Substitutions in a minibinder against streptococcal PerR

The binding site on PerR, a FUR-family peroxide stress regulator from Streptococcus, poses a problem in polar recognition. Its helices and loops present charged, hydroxyl and amide groups among a few nonpolar side chains, and a binder must compensate for the water it displaces from them. All structures and effects on binding described here come from computation rather than measurement.

Target sequence: MEKDRMALEAYETVLEHLRSKHIRITETRKAIIRYMIATKSHPSAEMIYEDLLPDFPSMSLATVYNNLKVLVDEGFVTELKLCNYSTTYYDFLGHHEVHIACEKCGKITDFLDGDLRDMYQEASQQTGYKVTRSQVMLYGLCPDCQAKERG

Starting binder sequence: MKMTIEEFMKEKGINTEEQLKILLEDFYDIVKTLVRYGPNDENYKPYFLDYQQEMFDLFKENYDEVEEILDEDYNVEELLEKYEKYDENQ

Predicted starting complex, target first:
Amino acid sequence: MEKDRMALEAYETVLEHLRSKHIRITETRKAIIRYMIATKSHPSAEMIYEDLLPDFPSMSLATVYNNLKVLVDEGFVTELKLCNYSTTYYDFLGHHEVHIACEKCGKITDFLDGDLRDMYQEASQQTGYKVTRSQVMLYGLCPDCQAKERG
Amino acid sequence: MKMTIEEFMKEKGINTEEQLKILLEDFYDIVKTLVRYGPNDENYKPYFLDYQQEMFDLFKENYDEVEEILDEDYNVEELLEKYEKYDENQ
Repeated sequence: MEKDRMALEAYETVLEHLRSKHIRITETRKAIIRYMIATKSHPSAEMIYEDLLPDFPSMSLATVYNNLKVLVDEGFVTELKLCNYSTTYYDFLGHHEVHIACEKCGKITDFLDGDLRDMYQEASQQTGYKVTRSQVMLYGLCPDCQAKERG
Repeated sequence: MKMTIEEFMKEKGINTEEQLKILLEDFYDIVKTLVRYGPNDENYKPYFLDYQQEMFDLFKENYDEVEEILDEDYNVEELLEKYEKYDENQ
């Protein structure tokens, strides 16, 4: 009930913003926005495409990339690019500034804690820049891969 | 050689008018995104380019039919102009 209400509010917020920018609200755009709001993972464009294709048989992968680009530029989605991987992954409402990637399996986990606010303030004080955002990717071994190495 | 909308639908396995309309709307939006962010965006995949000319040719060669299929607030003439400018800068 609360999760469903919050998801609907997020969806309507995105739609209202896009309309204010004169960006058309197509059926595939609605579907991709709903997908990004509902997902518990960090999907790639290919994963989104494959999951939505049964509902939209004529949809192309280009449509998915197009919609992700719009959502990134309008501030609703963040691109997650792993150092040793060519695949881009996506995260809705990019408020998670720190992610941890497993170097062995590629699993991405969110790290919520925000000592980054102190870093923003310190950087601004030392450089004179107004810091507006960051993206931090940590690398290591996930618990599953650690267990495999001990076995 | 000019490809009709009916021939295009058969070639791509598009079976309904609704599926066709969605594809045409999506291409329209793809062109607007390409123009907005340009060919220098490394996030564009070569997959876009595989469909780009084919869809442009369909729009250009079937202008009247495409306008009938799309909602009236689409501007196909503007789309074709923007795409031609994008293509010139490749």

The 90-residue binder engages the site mainly through helix 2, with further contacts from helix 3 and loops. Each design is made from, and compared with, the best one so far, called the baseline. Substitutions always refer to the binder.

The first design, p.Asn43Pro, alters a loop asparagine that has no steady contact with the target. Predicted affinity decreases sharply. The complex can no longer be modelled with confidence, perhaps because proline restricts the backbone and distorts the loop carrying binder Asp41, which pairs with target Lys69. The starting design remains the baseline.

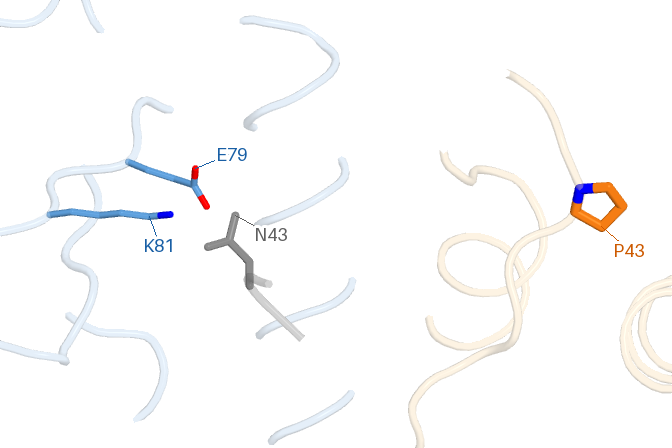
The p.Asn43Pro variant is laid onto the earlier pose near target Glu79 and Lys81, with the old side chain gray, the new one orange and target residues blue. Only one of the repeated predictions is pictured each time, with dashes for its possible hydrogen bonds; the description keeps to bonds found in a majority of the models.

The substitution p.Asp73Glu lengthens a binder loop residue that forms a salt bridge and a backbone hydrogen bond with target Arg24. It is predicted to be strongly deleterious and is discarded. No reliable binding arrangement emerges. Since the charge is conserved, the reach or conformational preference of aspartate probably matters here.

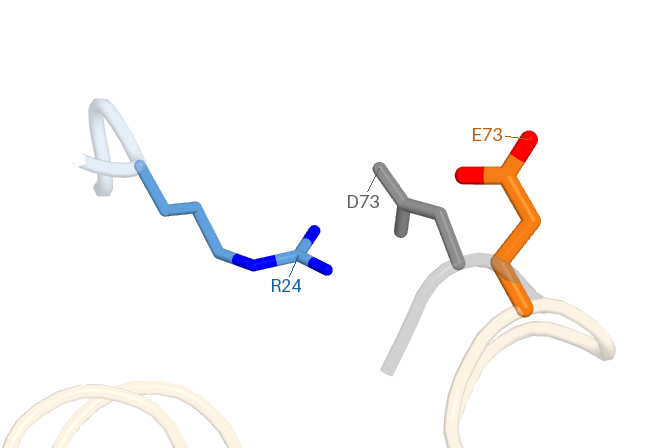
The p.Asp73Glu substitution is shown with target Arg24.

In helix 2, p.Lys32Glu reverses the charge of a residue with no persistent target contact. Predicted affinity increases greatly, and this design becomes the baseline. Binder Glu32 forms a salt bridge with target Arg24, although binder Tyr37 stops packing against target Lys69. The gain plausibly comes from replacing a like charge near the arginine with a complementary one.

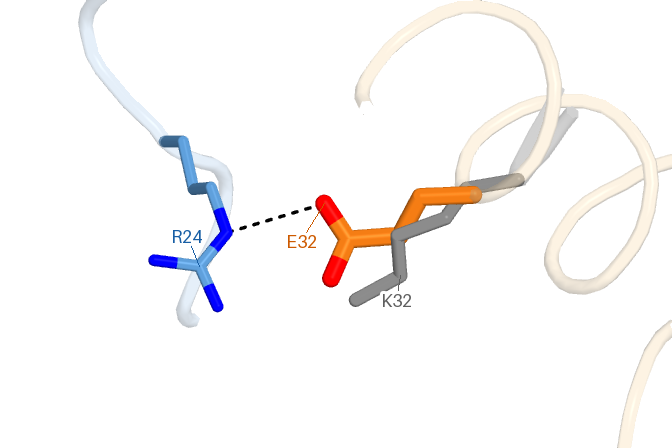
The p.Lys32Glu substitution is shown with target Arg24.

With p.Asp73Gly, the binder loses the side chain of a residue that, in this baseline, contacts target Arg24 through a backbone hydrogen bond. Predicted affinity decreases, so aspartate stays. Glycine keeps that bond, but binder Asp29 loses one to target Asn66. Taken with the glutamate result, this suggests that aspartate supplies both a suitable loop shape and a well-placed charge.

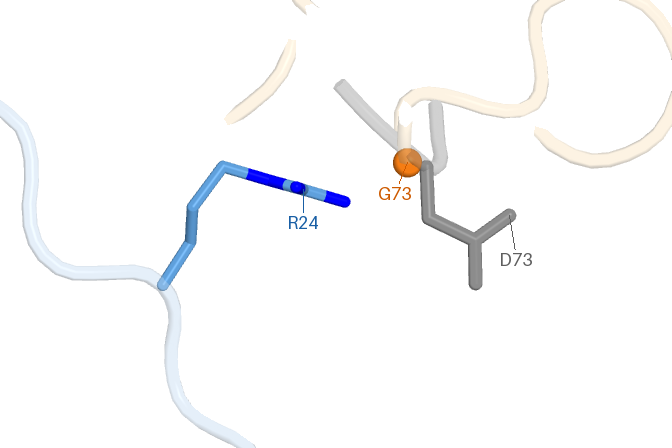
The p.Asp73Gly substitution is shown with target Arg24.

Another binder loop residue, Asp41, forms a salt bridge with target Lys69 and is neutralized by p.Asp41Gln. The change is predicted to be neutral and is not adopted. Glutamine only grazes target Lys69 and Asp73, so the original ion pair appears to contribute little, as is common for pairs exposed to water.

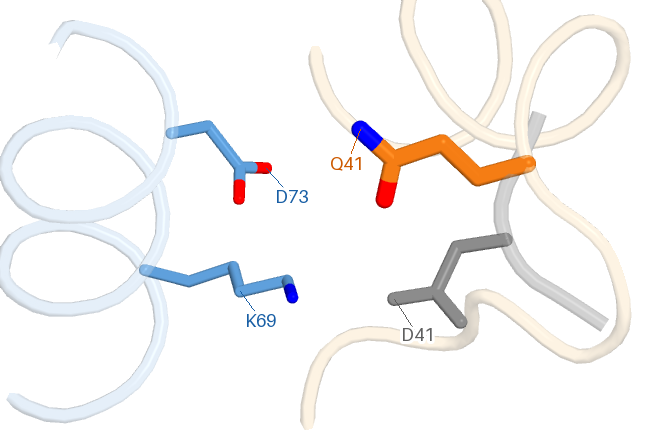
The p.Asp41Gln substitution is shown with target Lys69 and Asp73.

The design p.Asp29Ala shortens a helix 2 residue that has a salt bridge to target Arg29 and a hydrogen bond to target Asn66. It is predicted to be beneficial and becomes the baseline. Alanine gives up both interactions and merely brushes target Thr26, so the contacts do not explain the gain. Its greater helix propensity and lower desolvation cost are possible reasons.

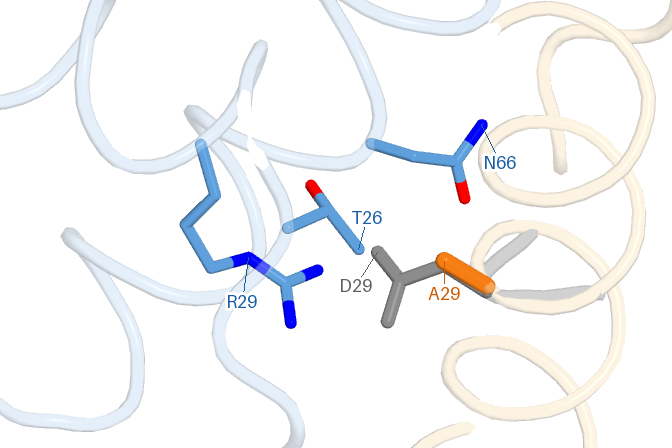
The p.Asp29Ala substitution is shown with target Thr26, Arg29 and Asn66.

Further along helix 2, p.Arg36Ile replaces an arginine that hydrogen-bonds to the backbone of target Lys21 and packs against target Ile23. Predicted affinity decreases, and the baseline stands. Isoleucine makes only marginal contact with target His22. Elsewhere, binder Gln19 gains packing against target Ser58 while binder Thr33 loses it against target Asn66. A short nonpolar side chain probably cannot replace the reach and donor groups of arginine.

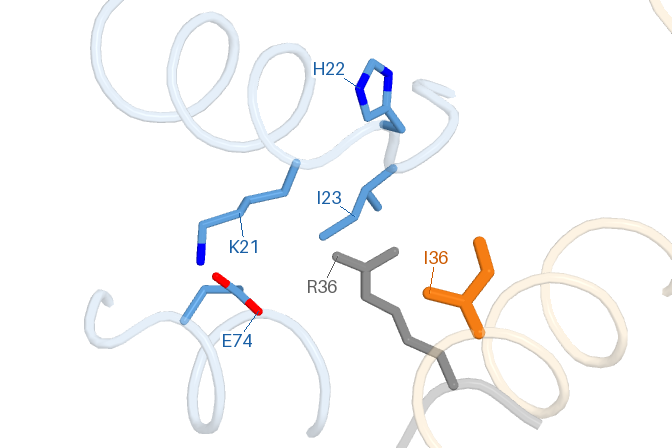
The p.Arg36Ile substitution is shown with target Lys21, His22, Ile23 and Glu74.

Binder Asp26, also in helix 2, packs against and hydrogen-bonds to target Thr28 and Thr63; p.Asp26Glu extends it by a methylene. A large decrease in predicted affinity follows, and aspartate is retained. Glutamate keeps target Thr63 but trades Thr28 for hydrogen bonds to Ser60. Binder Gln19, Ile22 and Thr33 lose interactions with target Ser58, Phe56 and Asn66, respectively, suggesting that the extra length displaces the helix.

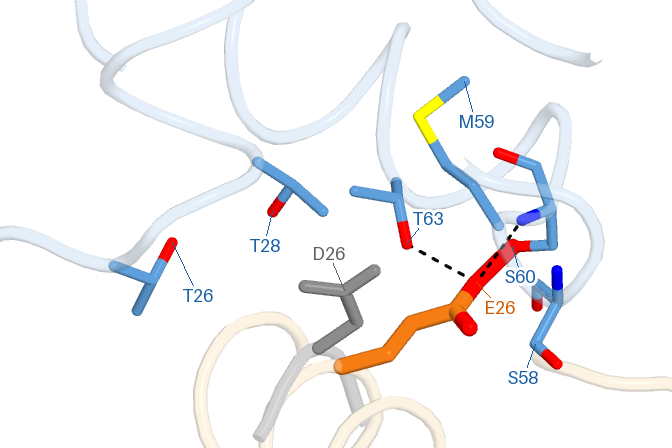
The p.Asp26Glu substitution is shown with nearby target residues, including Thr28, Ser60 and Thr63.

At the same position, p.Asp26Phe exchanges the carboxylate held by the two target threonines for an aromatic ring. This is predicted to be strongly deleterious and is not kept. The binder has no dependable modelled position, probably because the ring is too bulky and cannot satisfy the hydroxyl groups.

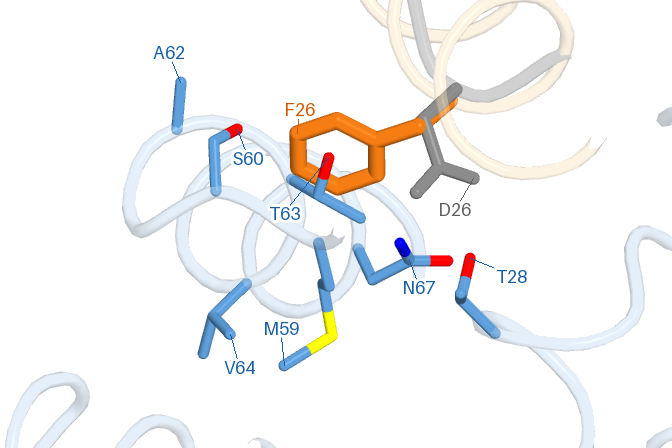
The p.Asp26Phe variant is laid onto the earlier pose among target residues including Thr28, Ser60 and Thr63.

In helix 3, p.Leu49Glu puts a charge on a residue that packs against target Ser60 and Ala62. Predicted affinity decreases, leaving the baseline unchanged. Glutamate makes no lasting target contact, and likely favors water over a small uncharged patch that leucine can cover.

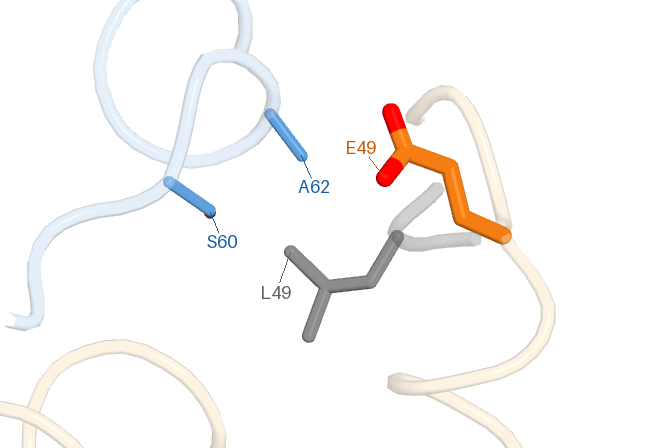
The p.Leu49Glu substitution is shown with target Ser60 and Ala62.

The design p.Glu32Lys restores the original lysine in place of the glutamate paired with target Arg24, now in a binder carrying Ala29. Predicted affinity decreases steeply, and glutamate is kept. The modelled placement becomes uncertain. This mirrors the forward substitution and supports a preference for negative charge beside the arginine.

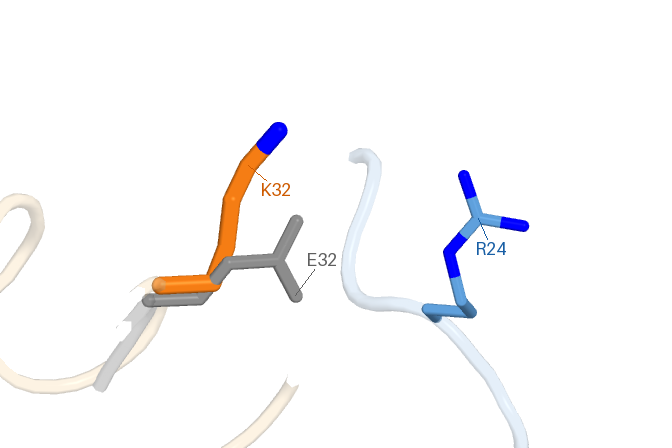
The p.Glu32Lys substitution is shown with target Arg24.

Binder Ile30 packs from helix 2 against target Ala62 and Asn66, and p.Ile30Asp makes it small and acidic. Predicted affinity increases, and the design becomes the baseline. Aspartate packs against and hydrogen-bonds to target Thr63 and Asn66, plausibly satisfying polar groups that isoleucine cannot.

The surrounding contacts shift too, and may share in the effect. Binder Ile14 and Leu23 gain packing against target Ser58, as does binder Tyr37 against target Glu74. Binder Asp26 loses its hydrogen bond to target Thr63, and binder Thr33 and Tyr44 no longer pack against target Asn66 and Lys69, respectively.

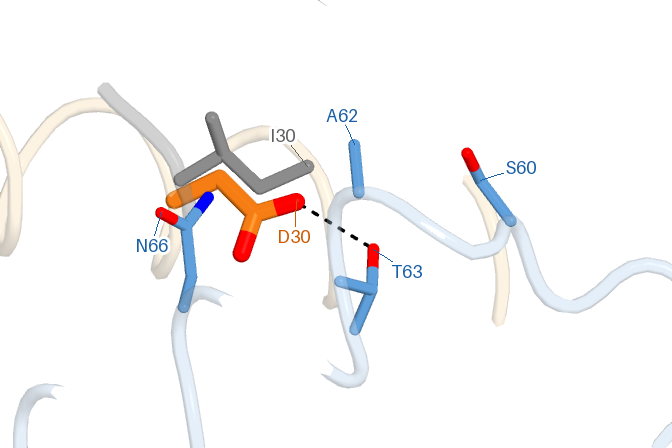
The p.Ile30Asp substitution is shown with target Ser60, Ala62, Thr63 and Asn66.

The substitution p.Glu42Gln removes the charge from a loop residue lying against target Tyr65. Predicted affinity is essentially unchanged, so the baseline is retained. Glutamine preserves the packing, while binder Thr33 and Asn40 gain contact with target Asn66. Charge seems unimportant at this position.

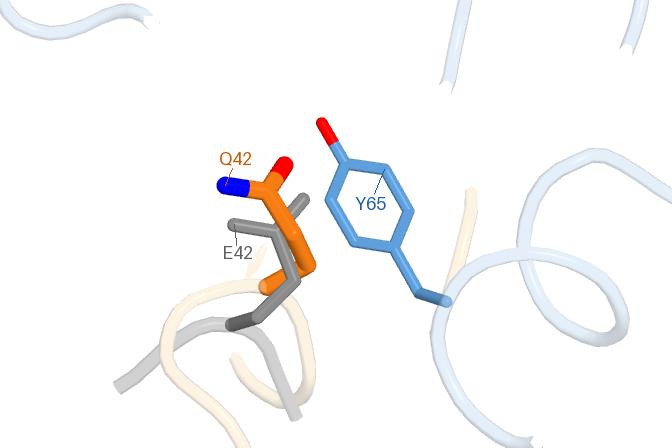
The p.Glu42Gln substitution is shown with target Tyr65.

The design p.Asp26Gln places a longer, neutral amide at a position that now hydrogen-bonds to target Thr28 and packs against both Thr28 and Thr63. It is predicted to be deleterious and is set aside. Glutamine keeps these contacts, and binder Thr33 gains a hydrogen bond to target Arg29, but binder Gln19 loses its backbone bond to target Ser58. That bond also disappears with glutamate, again implicating length.

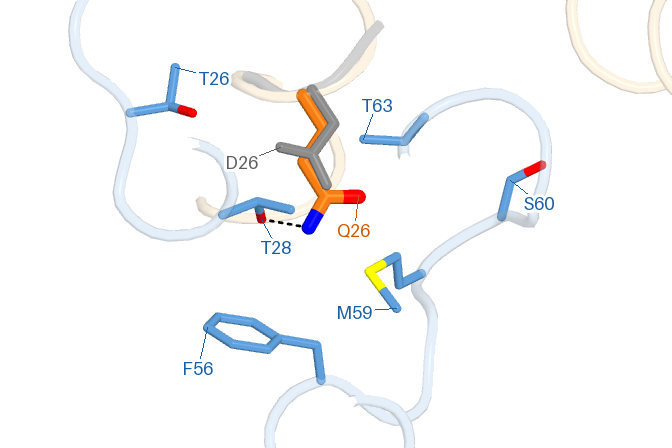
The p.Asp26Gln substitution is shown with nearby target residues, including Thr28, Phe56 and Thr63.

With p.Asp26Arg, the same threonine-bound aspartate becomes long and positively charged. Predicted affinity decreases greatly, and the baseline holds. No convincing complex is obtained. Every replacement tested here is larger than aspartate, so crowding is a plausible common cause, perhaps compounded by charge reversal in this case.

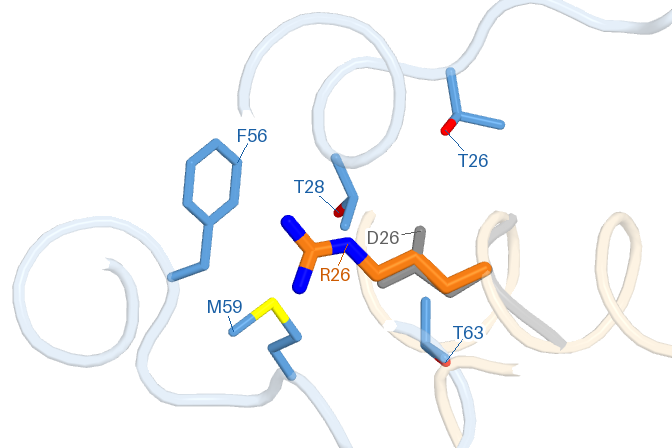
The p.Asp26Arg variant is laid onto the earlier pose among target residues including Thr28, Phe56 and Thr63.

The best design overall combines p.Lys32Glu, p.Asp29Ala and p.Ile30Asp. Its interface is modelled with confidence, and its predicted affinity is much higher than that of the starting binder.

Final binder sequence: MKMTIEEFMKEKGINTEEQLKILLEDFYADVETLVRYGPNDENYKPYFLDYQQEMFDLFKENYDEVEEILDEDYNVEELLEKYEKYDENQ

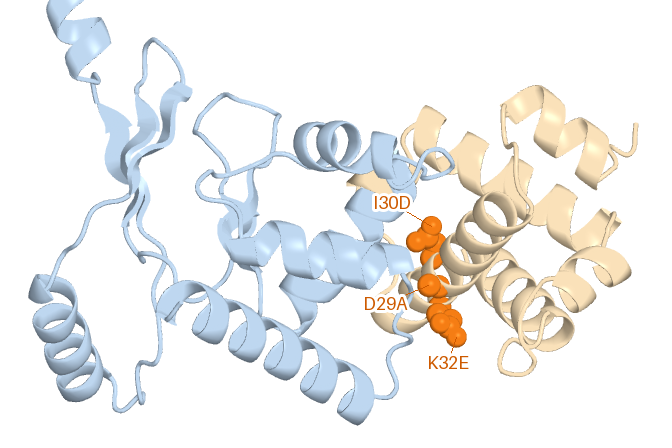
The final complex shows the target in pale blue and the binder in pale orange, with side chains that differ from the start as orange spheres.

For this target, the predictions favor short carboxylates at binder positions 26 and 30, facing target Thr28, Thr63 and Asn66, with binder Glu32 and Asp73 engaging target Arg24. They also favor alanine over aspartate at binder position 29, a long hydrogen-bond donor at 36 to reach the target Lys21 backbone, and leucine over glutamate at 49. In the final model, binder Tyr37, Tyr47, Phe48 and Tyr51 add aromatic packing along target residues 60 to 74, and binder Ile14, Gln19, Ile22 and Leu23 cover the target loop from Phe56 to Ser58, although none of these is tested by substitution. Charge appears dispensable at binder positions 41 and 42. The predictions argue against enlarging binder residue 26, placing lysine at 32, shortening 36 to isoleucine, introducing proline at 43, or exchanging the aspartate at 73 for glutamate or glycine.